# Mutating a minibinder against DNA-damage-inducible protein D

The site on DNA-damage-inducible protein D, from the Terrabacteria group, poses a mixed chemical problem. Its helices expose alanine, leucine, valine and phenylalanine side chains among acidic and basic ones. A binder has to cover the nonpolar surface while accommodating the charges beside it.

Target sequence: MRKGLYGGLGVKQIHERKGLKKNQQILDHMGSTELAANLFRATQTEEKLNRENIQGKENAGRTHYEVGAKVRQTIADFWGTMPENLPTPDKSVKQIEKEEKKRIGRGSSKPFS

Starting 78-residue minibinder: SKEERLEAFRDRVAELAKGGKKNQKAIIALLEEGSDEDLLSPPFDDPRSFYFLRALLIVADSPEGRAVLEKRLRRILQ

In silico complex, binder last:
């Protein structure tokens, strides 16, 4: 299902590309842009399946691929790189979330003098 | 109706996304309150689809927003 978005790479290839251990999940190790793209693909696909009354596992799989490929084309023009070439965060999404909350609490003023 | 709710949700997301990062917290709240049906992205030929993508990008740029997006993606992928 992710293959259209990642230029033909499947789950195994993406996992290897990110350098993840066997117990680490791809979803937990997505950067912000990558997470947004995957959610957009997933919700675009669900909308299309519902609106066009697409039924059956094979048809749903093809729809996921087609939508993913279109999202991939859109982000190529927007970001200048592909999802599989985005850097993998050193920390999980949950760890990044904790650290960003600490940082955001301190970012409103510009001390310079 | 469900259709009217969805159209209103899509309009509101697009309006907030046009305001950019200043609307980040408002977009997070809106997406968090949205049902799974509300979160169905507008089709590609709908001009609001681009603003929906922009909204997701804006929201993903904060820890709170990323948590909302991750939760929704996990639910869809189950």
């Amino acid at each position: 299902m992710r293959k259209g978005l990642y230029g033909g790479l499947g789950v195994k290839q993406i996992h290897e590309r990110k350098g993840l251990k066997k117990n680490q999940q791809i979803l937990d190790h997505m950067g912000s842009t990558e997470l947004a793209a995957n959610l957009f693909r997933a919700t675009q696909t669900e909308e299309k399946l519902n609106r066009e009354n697409i039924q059956g596992k094979e048809n749903a799989g093809r729809t996921h691929y087609e939508v993913g490929a279109k999202v991939r084309q859109t982000i190529a023009d927007f970001w200048g790189t592909m999802p599989e070439n985005l850097p993998t965060p050193d920390k999980s999404v949950k760890q990044i979330e904790k650290e960003e909350k600490k940082r955001i609490g301190r970012g409103s003023s510009k001390p310079f003098s | 109706s469900k259709e009217e709710r969805l159209e209103a949700f899509r309009d509101r997301v697009a309006e907030l996304a046009k305001g950019g990062k200043k609307n980040q917290k408002a977009i997070i709240a809106l997406l968090e309150e949205g049902s799974d049906e509300d979160l169905l992205s507008p089709p590609f030929d709908d001009p609001r689809s681009f603003y929906f993508l922009r909204a997701l990008l804006i929201v993903a740029d904060s820890p709170e927003g990323r948590a909302v997006l991750e939760k929704r993606l996990r639910r869809i992928l189950q």

The binder meets the target through a loop (residues 40–44) and its third and fourth helices. Every structure here is computed, and each mutation's effect is inferred from a prediction of the interface, with nothing measured. Each step mutates the current lead, the best design so far.

## Step 1: Pro42→Ser + Phe44→Pro

This variant is predicted to have far lower affinity than the starting design. Originally, the backbone of loop residue Pro42 hydrogen-bonds to target Gln44, while binder Phe44 rests against target Phe40, Gln44, Val67, Lys70 and Val71. The variant cannot be placed reliably on the target. Moving a proline and removing an aromatic ring could both disturb the loop. The starting design stays.

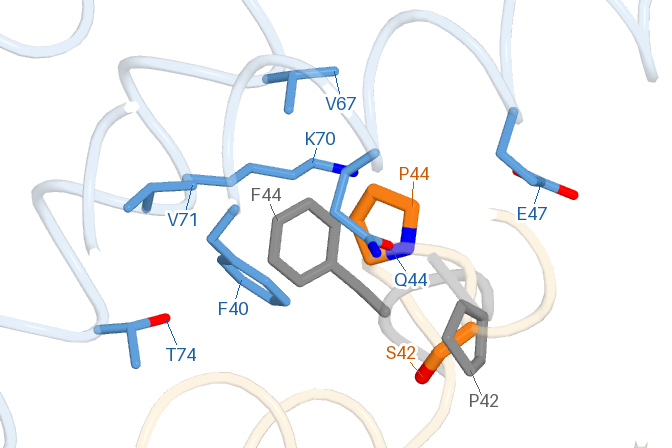
Pro42→Ser + Phe44→Pro near target Phe40, Gln44 and Val71, with old side chains gray, new ones orange and target residues blue. Only one of the repeated predictions is pictured each time, with dashes for its possible hydrogen bonds; the discussion ignores those that don't recur across predictions.

## Step 2: Leu56→Phe + Ala67→Leu

The resulting binder is modelled as tighter than the current lead. In helix 3, Phe56 meets the same target residues as the leucine did: Ala36, Leu39 and Phe40. A broader ring may cover that nonpolar patch better. Position 67, in helix 4, has no consistent target contact before or after, and binder Leu57 loses target Phe78. The credit cannot be divided, and both mutations carry forward.

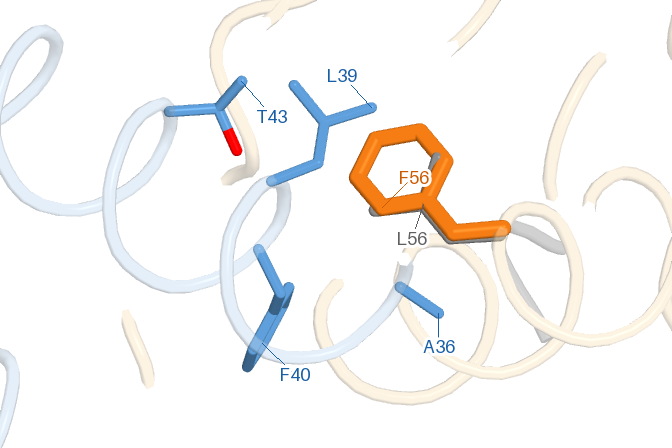
Leu56→Phe beside target Ala36, Leu39 and Phe40.

## Step 3: Pro43→Gly + Phe56→Leu

These mutations make predicted binding weaker. Loop residue Pro43 lies against target Glu47, whereas glycine only grazes the surface, and binder Phe44 loses target Val67. Leu56 keeps the ring's three partners. A floppier loop, a smaller side chain at 56, or both could be responsible. Neither mutation is kept.

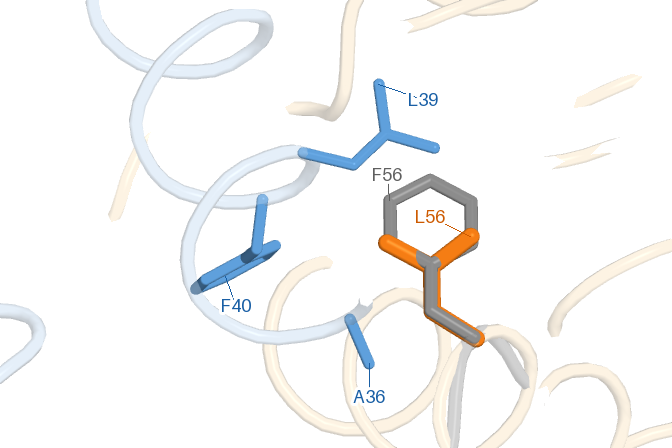
Phe56→Leu near target Ala36, Leu39 and Phe40, with the old binder laid onto the new pose.

## Step 4: Pro42→Ser + Arg74→Ile

This pair sharply reduces computed affinity. In the current lead, Arg74 of helix 4 forms a salt bridge with target Asp28, hydrogen-bonds to Gln25 and touches Leu27. Isoleucine can make neither polar interaction, and no dependable pose emerges. Pro42→Ser has now appeared in two such variants, which casts suspicion on it, though it is never tested alone. The pair is dropped.

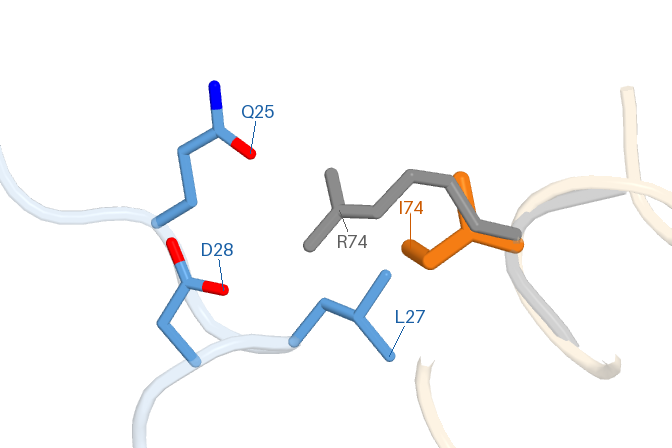
Arg74→Ile near target Gln25, Leu27 and Asp28, with the variant laid onto the earlier design's pose.

## Step 5: Lys71→Arg + Leu77→Glu

The new binder is expected to hold the target more tightly. Near the end of helix 4, Leu77 only brushes target Arg41 and Ala42. Glu77 forms salt bridges with target Arg2 and Arg41 and touches Met1. Position 71 has no persistent contact either way, so charge pairing at 77 is the likelier explanation, although neighboring contacts also shift. Both mutations join the current lead.

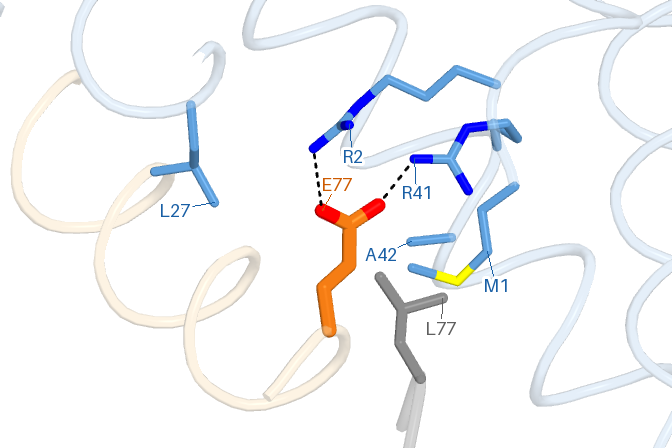
Leu77→Glu beside target Met1, Arg2 and Arg41.

## Step 6: Phe50→Gly + Ala60→Leu

Modelled binding becomes weaker. In helix 3, glycine gives up Phe50's contact with target Phe78. Leu60 extends beyond target Ser32 to Leu35 and Ala36, yet binder residues 52, 56 and 57 each lose a contact. The leucine may wedge the helix away, or glycine may destabilize it. Both are discarded.

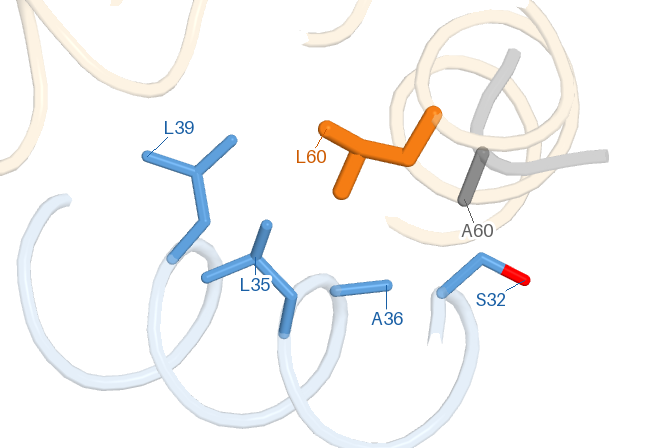
Ala60→Leu near target Ser32, Leu35 and Ala36.

## Step 7: Leu53→Phe + Glu70→Ala

This combination enhances predicted affinity. Leu53, in helix 3, touches only target Phe40, while Phe53 also reaches Ala37, Val71, Thr74 and Ile75. In helix 4, Ala70 keeps target Leu35 and Val93, loses Leu27, and removes a negative charge close to target Asp28. Fuller nonpolar packing and reduced repulsion are both plausible causes. Both mutations carry forward.

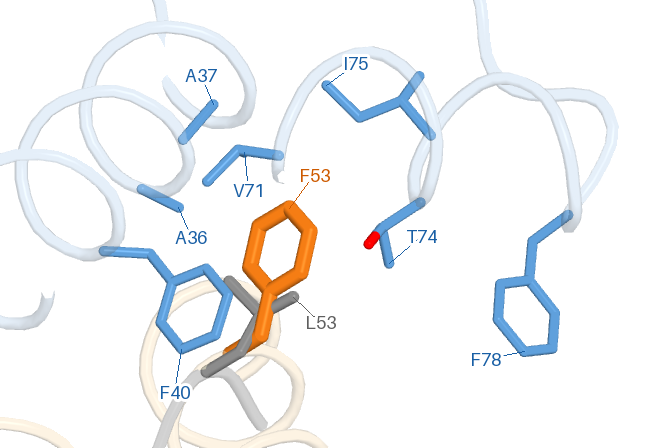
Leu53→Phe among target Ala37, Phe40, Val71, Thr74 and Ile75.

## Step 8: Ser41→Met + Ser49→Tyr

The result is a far looser binder in the model. Met41 retains the loop's packing against target Phe40, Thr43 and Gln44, but lacks serine's hydrogen bond to Thr43. In helix 3, Ser49 scarcely reaches the target, whereas Tyr49 meets Phe40 and Gln44 and hydrogen-bonds to Thr74. However, binder Leu40, Pro43 and Phe44 each lose a partner, suggesting that the added bulk displaces the loop. The pair is set aside.

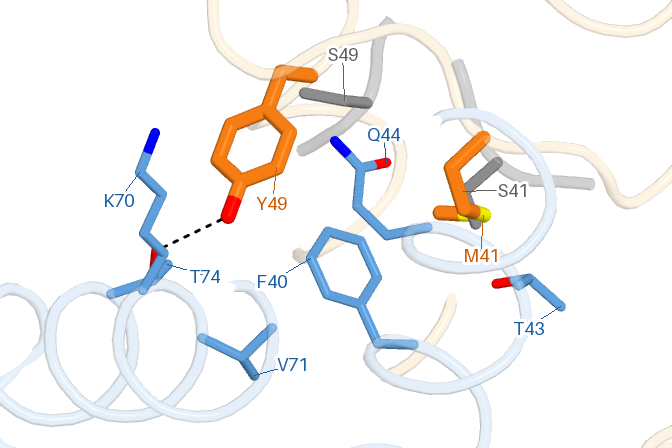
Ser41→Met + Ser49→Tyr near target Phe40, Thr43, Gln44 and Thr74.

## Step 9: Leu40→Thr + Arg72→Ser

Predicted binding is essentially no different. Threonine gives up the loop leucine's contacts with target Thr43, Glu46 and Glu47. In helix 4, Ser72 settles against target Leu39, which arginine only skims. Leucine on this polar surface may contribute little, or gains elsewhere may compensate. The current lead stands.

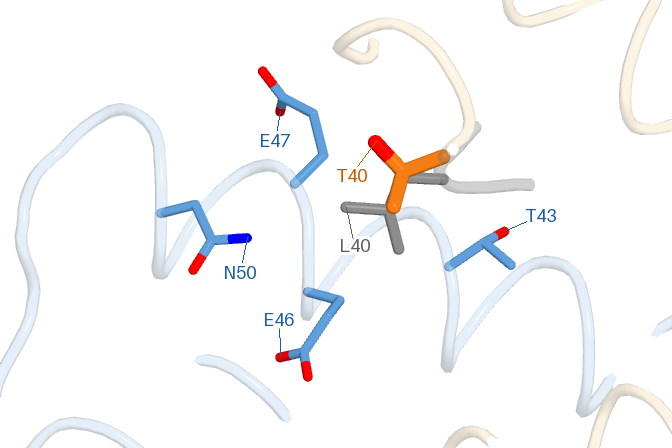
Leu40→Thr near target Thr43, Glu46 and Glu47.

## Step 10: Ile27→Leu + Arg72→Ser

This variant is affinity-neutral in the calculation. Binder position 27, in helix 2, stays off the interface. This time Ser72, like arginine, hardly reaches target Leu39, so the position looks peripheral. Neither mutation is adopted.

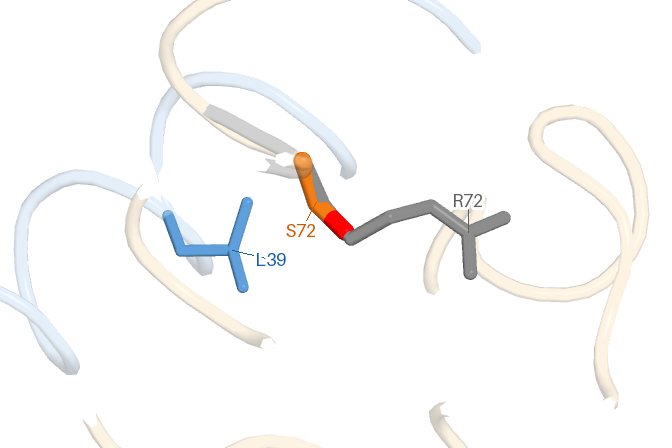
Arg72→Ser beside target Leu39.

## Step 11: Glu33→Ala + Phe50→Tyr

The binder is predicted to be about as tight as the current lead. Position 33, in helix 2, makes no lasting target contact with either side chain. Tyr50 preserves the aromatic contact with target Phe78, and its hydroxyl finds no target partner. Nothing carries forward.

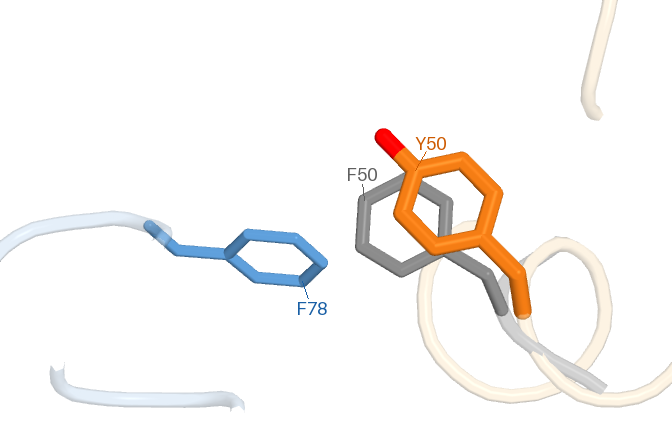
Phe50→Tyr beside target Phe78.

## Step 12: Glu33→Val + Leu40→His

These mutations leave computed binding about the same. Binder residue 33 again stays clear of the target. His40 keeps target Glu46 and Glu47 and trades Thr43 for Asn50, consistent with a tolerant, polar edge. The current lead is unchanged.

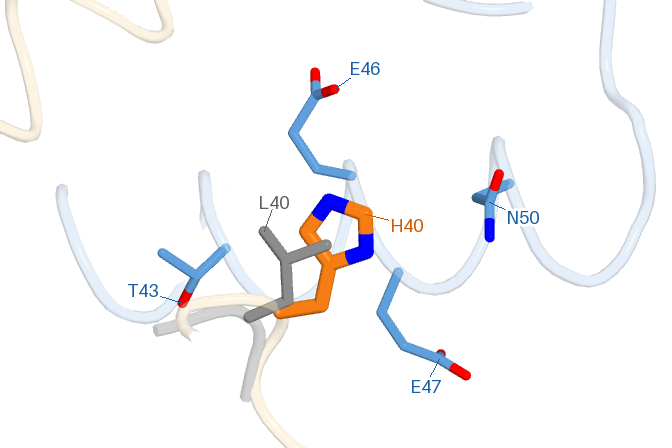
Leu40→His near target Thr43, Glu46, Glu47 and Asn50.

## Step 13: Ala60→Tyr + Leu69→Met

This pair greatly reduces predicted affinity. Tyr60 keeps alanine's packing and backbone hydrogen bond with target Ser32. In helix 4, Met69 adds target Ser32 and Leu35 to leucine's Ala36 and Leu39, while binder Leu67 loses target Glu100. These contacts do not explain so large a drop. Crowding is possible, since both variants that enlarge position 60 fare worse. Neither mutation is retained.

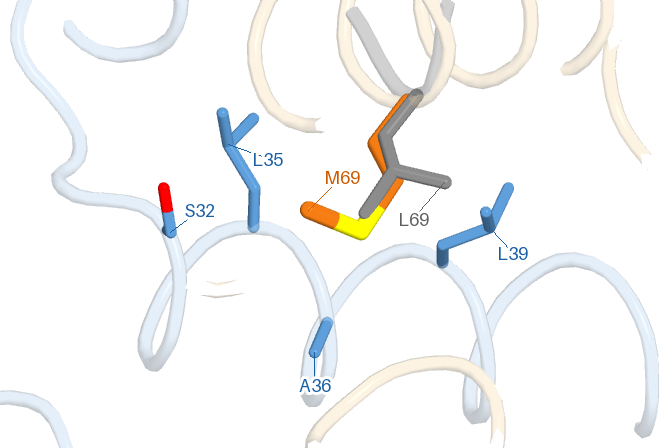
Leu69→Met near target Ser32, Leu35, Ala36 and Leu39.

## Step 14: Phe44→Tyr + Leu57→Met

The modelled binder is roughly as tight as the current lead. Tyr44 loses target Val67 but hydrogen-bonds to Thr74 and the backbone of Val71. Those bonds may only repay the cost of stripping water from the hydroxyl. Met57 covers target Thr33 and Ala36, as leucine does. The pair is not adopted.

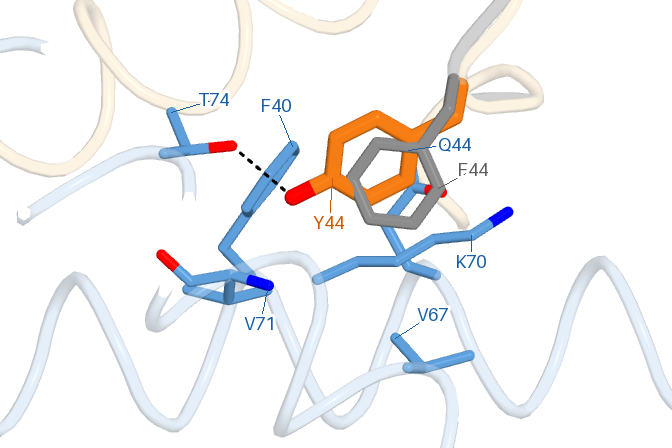
Phe44→Tyr among target Phe40, Val67, Val71 and Thr74.

## Step 15: Phe44→Met + Leu67→Ile

Expected binding hardly changes. Met44 keeps target Phe40, Gln44 and Lys70 but loses both valines, so a ring appears dispensable here. Binder Leu67, initially without a steady partner, now lies against target Val93, Ile96, Glu97 and Glu100; isoleucine keeps all but Val93. The current lead remains.

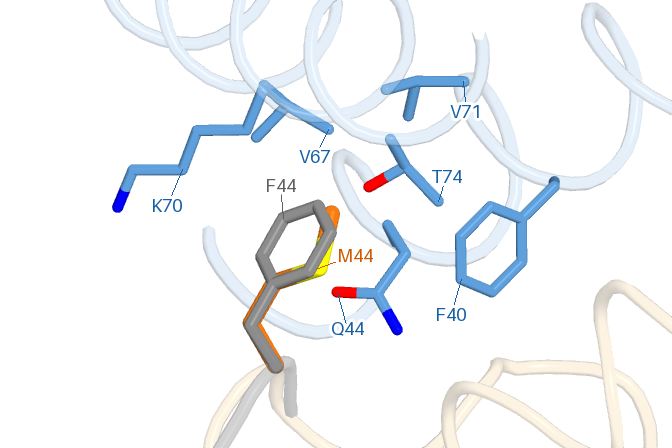
Phe44→Met near target Phe40, Gln44, Val67, Lys70 and Val71.

## Step 16: Glu33→Asn + Leu69→Ala

This variant is predicted to be affinity-neutral. Binder residue 33 remains away from the target. Ala69 exchanges target Ala36 and Leu39 for Leu35, and binder Arg71 loses a salt bridge it has acquired with target Glu97. Bulk at 69 seems unnecessary. Neither mutation is kept.

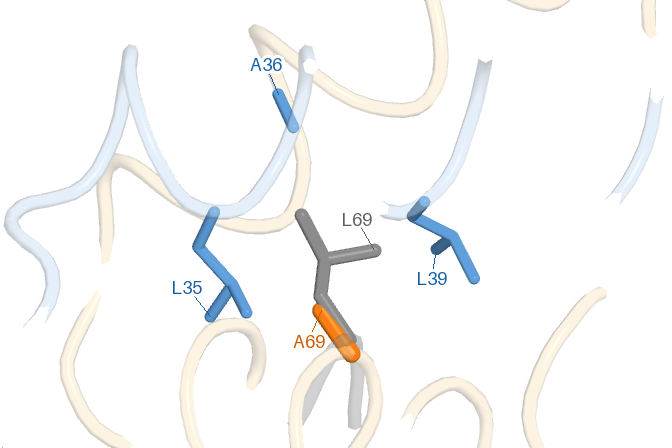
Leu69→Ala near target Leu35, Ala36 and Leu39.

## The best design

The design from step 7 is the best overall, with a confidently modelled interface and far stronger predicted binding than the start. It carries Leu53→Phe + Leu56→Phe + Ala67→Leu + Glu70→Ala + Lys71→Arg + Leu77→Glu.

Final sequence: SKEERLEAFRDRVAELAKGGKKNQKAIIALLEEGSDEDLLSPPFDDPRSFYFFRAFLIVADSPEGRLVLARRLRRIEQ

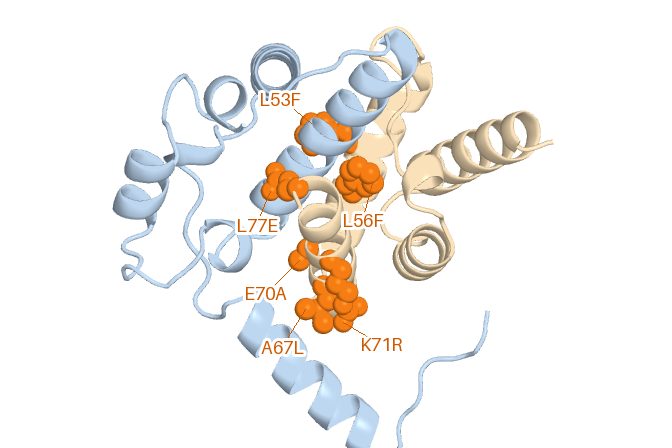
The whole final complex, with the target pale blue, the binder pale orange and side chains that differ from the start as orange spheres.

## What this target wants

Because mutations come in pairs, individual preferences remain inferences. The predictions favor phenylalanines at binder positions 53 and 56, covering the nonpolar surface around target Leu39 and Phe40, and an aromatic at 50 against target Phe78. Binder position 44 accepts phenylalanine, tyrosine or methionine, and 67 accepts leucine or isoleucine.

Along helix 4, they favor matching charges: Glu77 against target Arg2 and Arg41, Arg74 against target Asp28, and a small neutral residue at 70 near that same aspartate.

They also favor preserving the binder's Ser41–Pro42–Pro43 loop and keeping positions 49 and 60 small, while positions 33, 40 and 72 tolerate variety. The changes to avoid are bulk at 41, 49 or 60, removal of the loop prolines, proline at 44, glycine at 50 and loss of the charge at 74.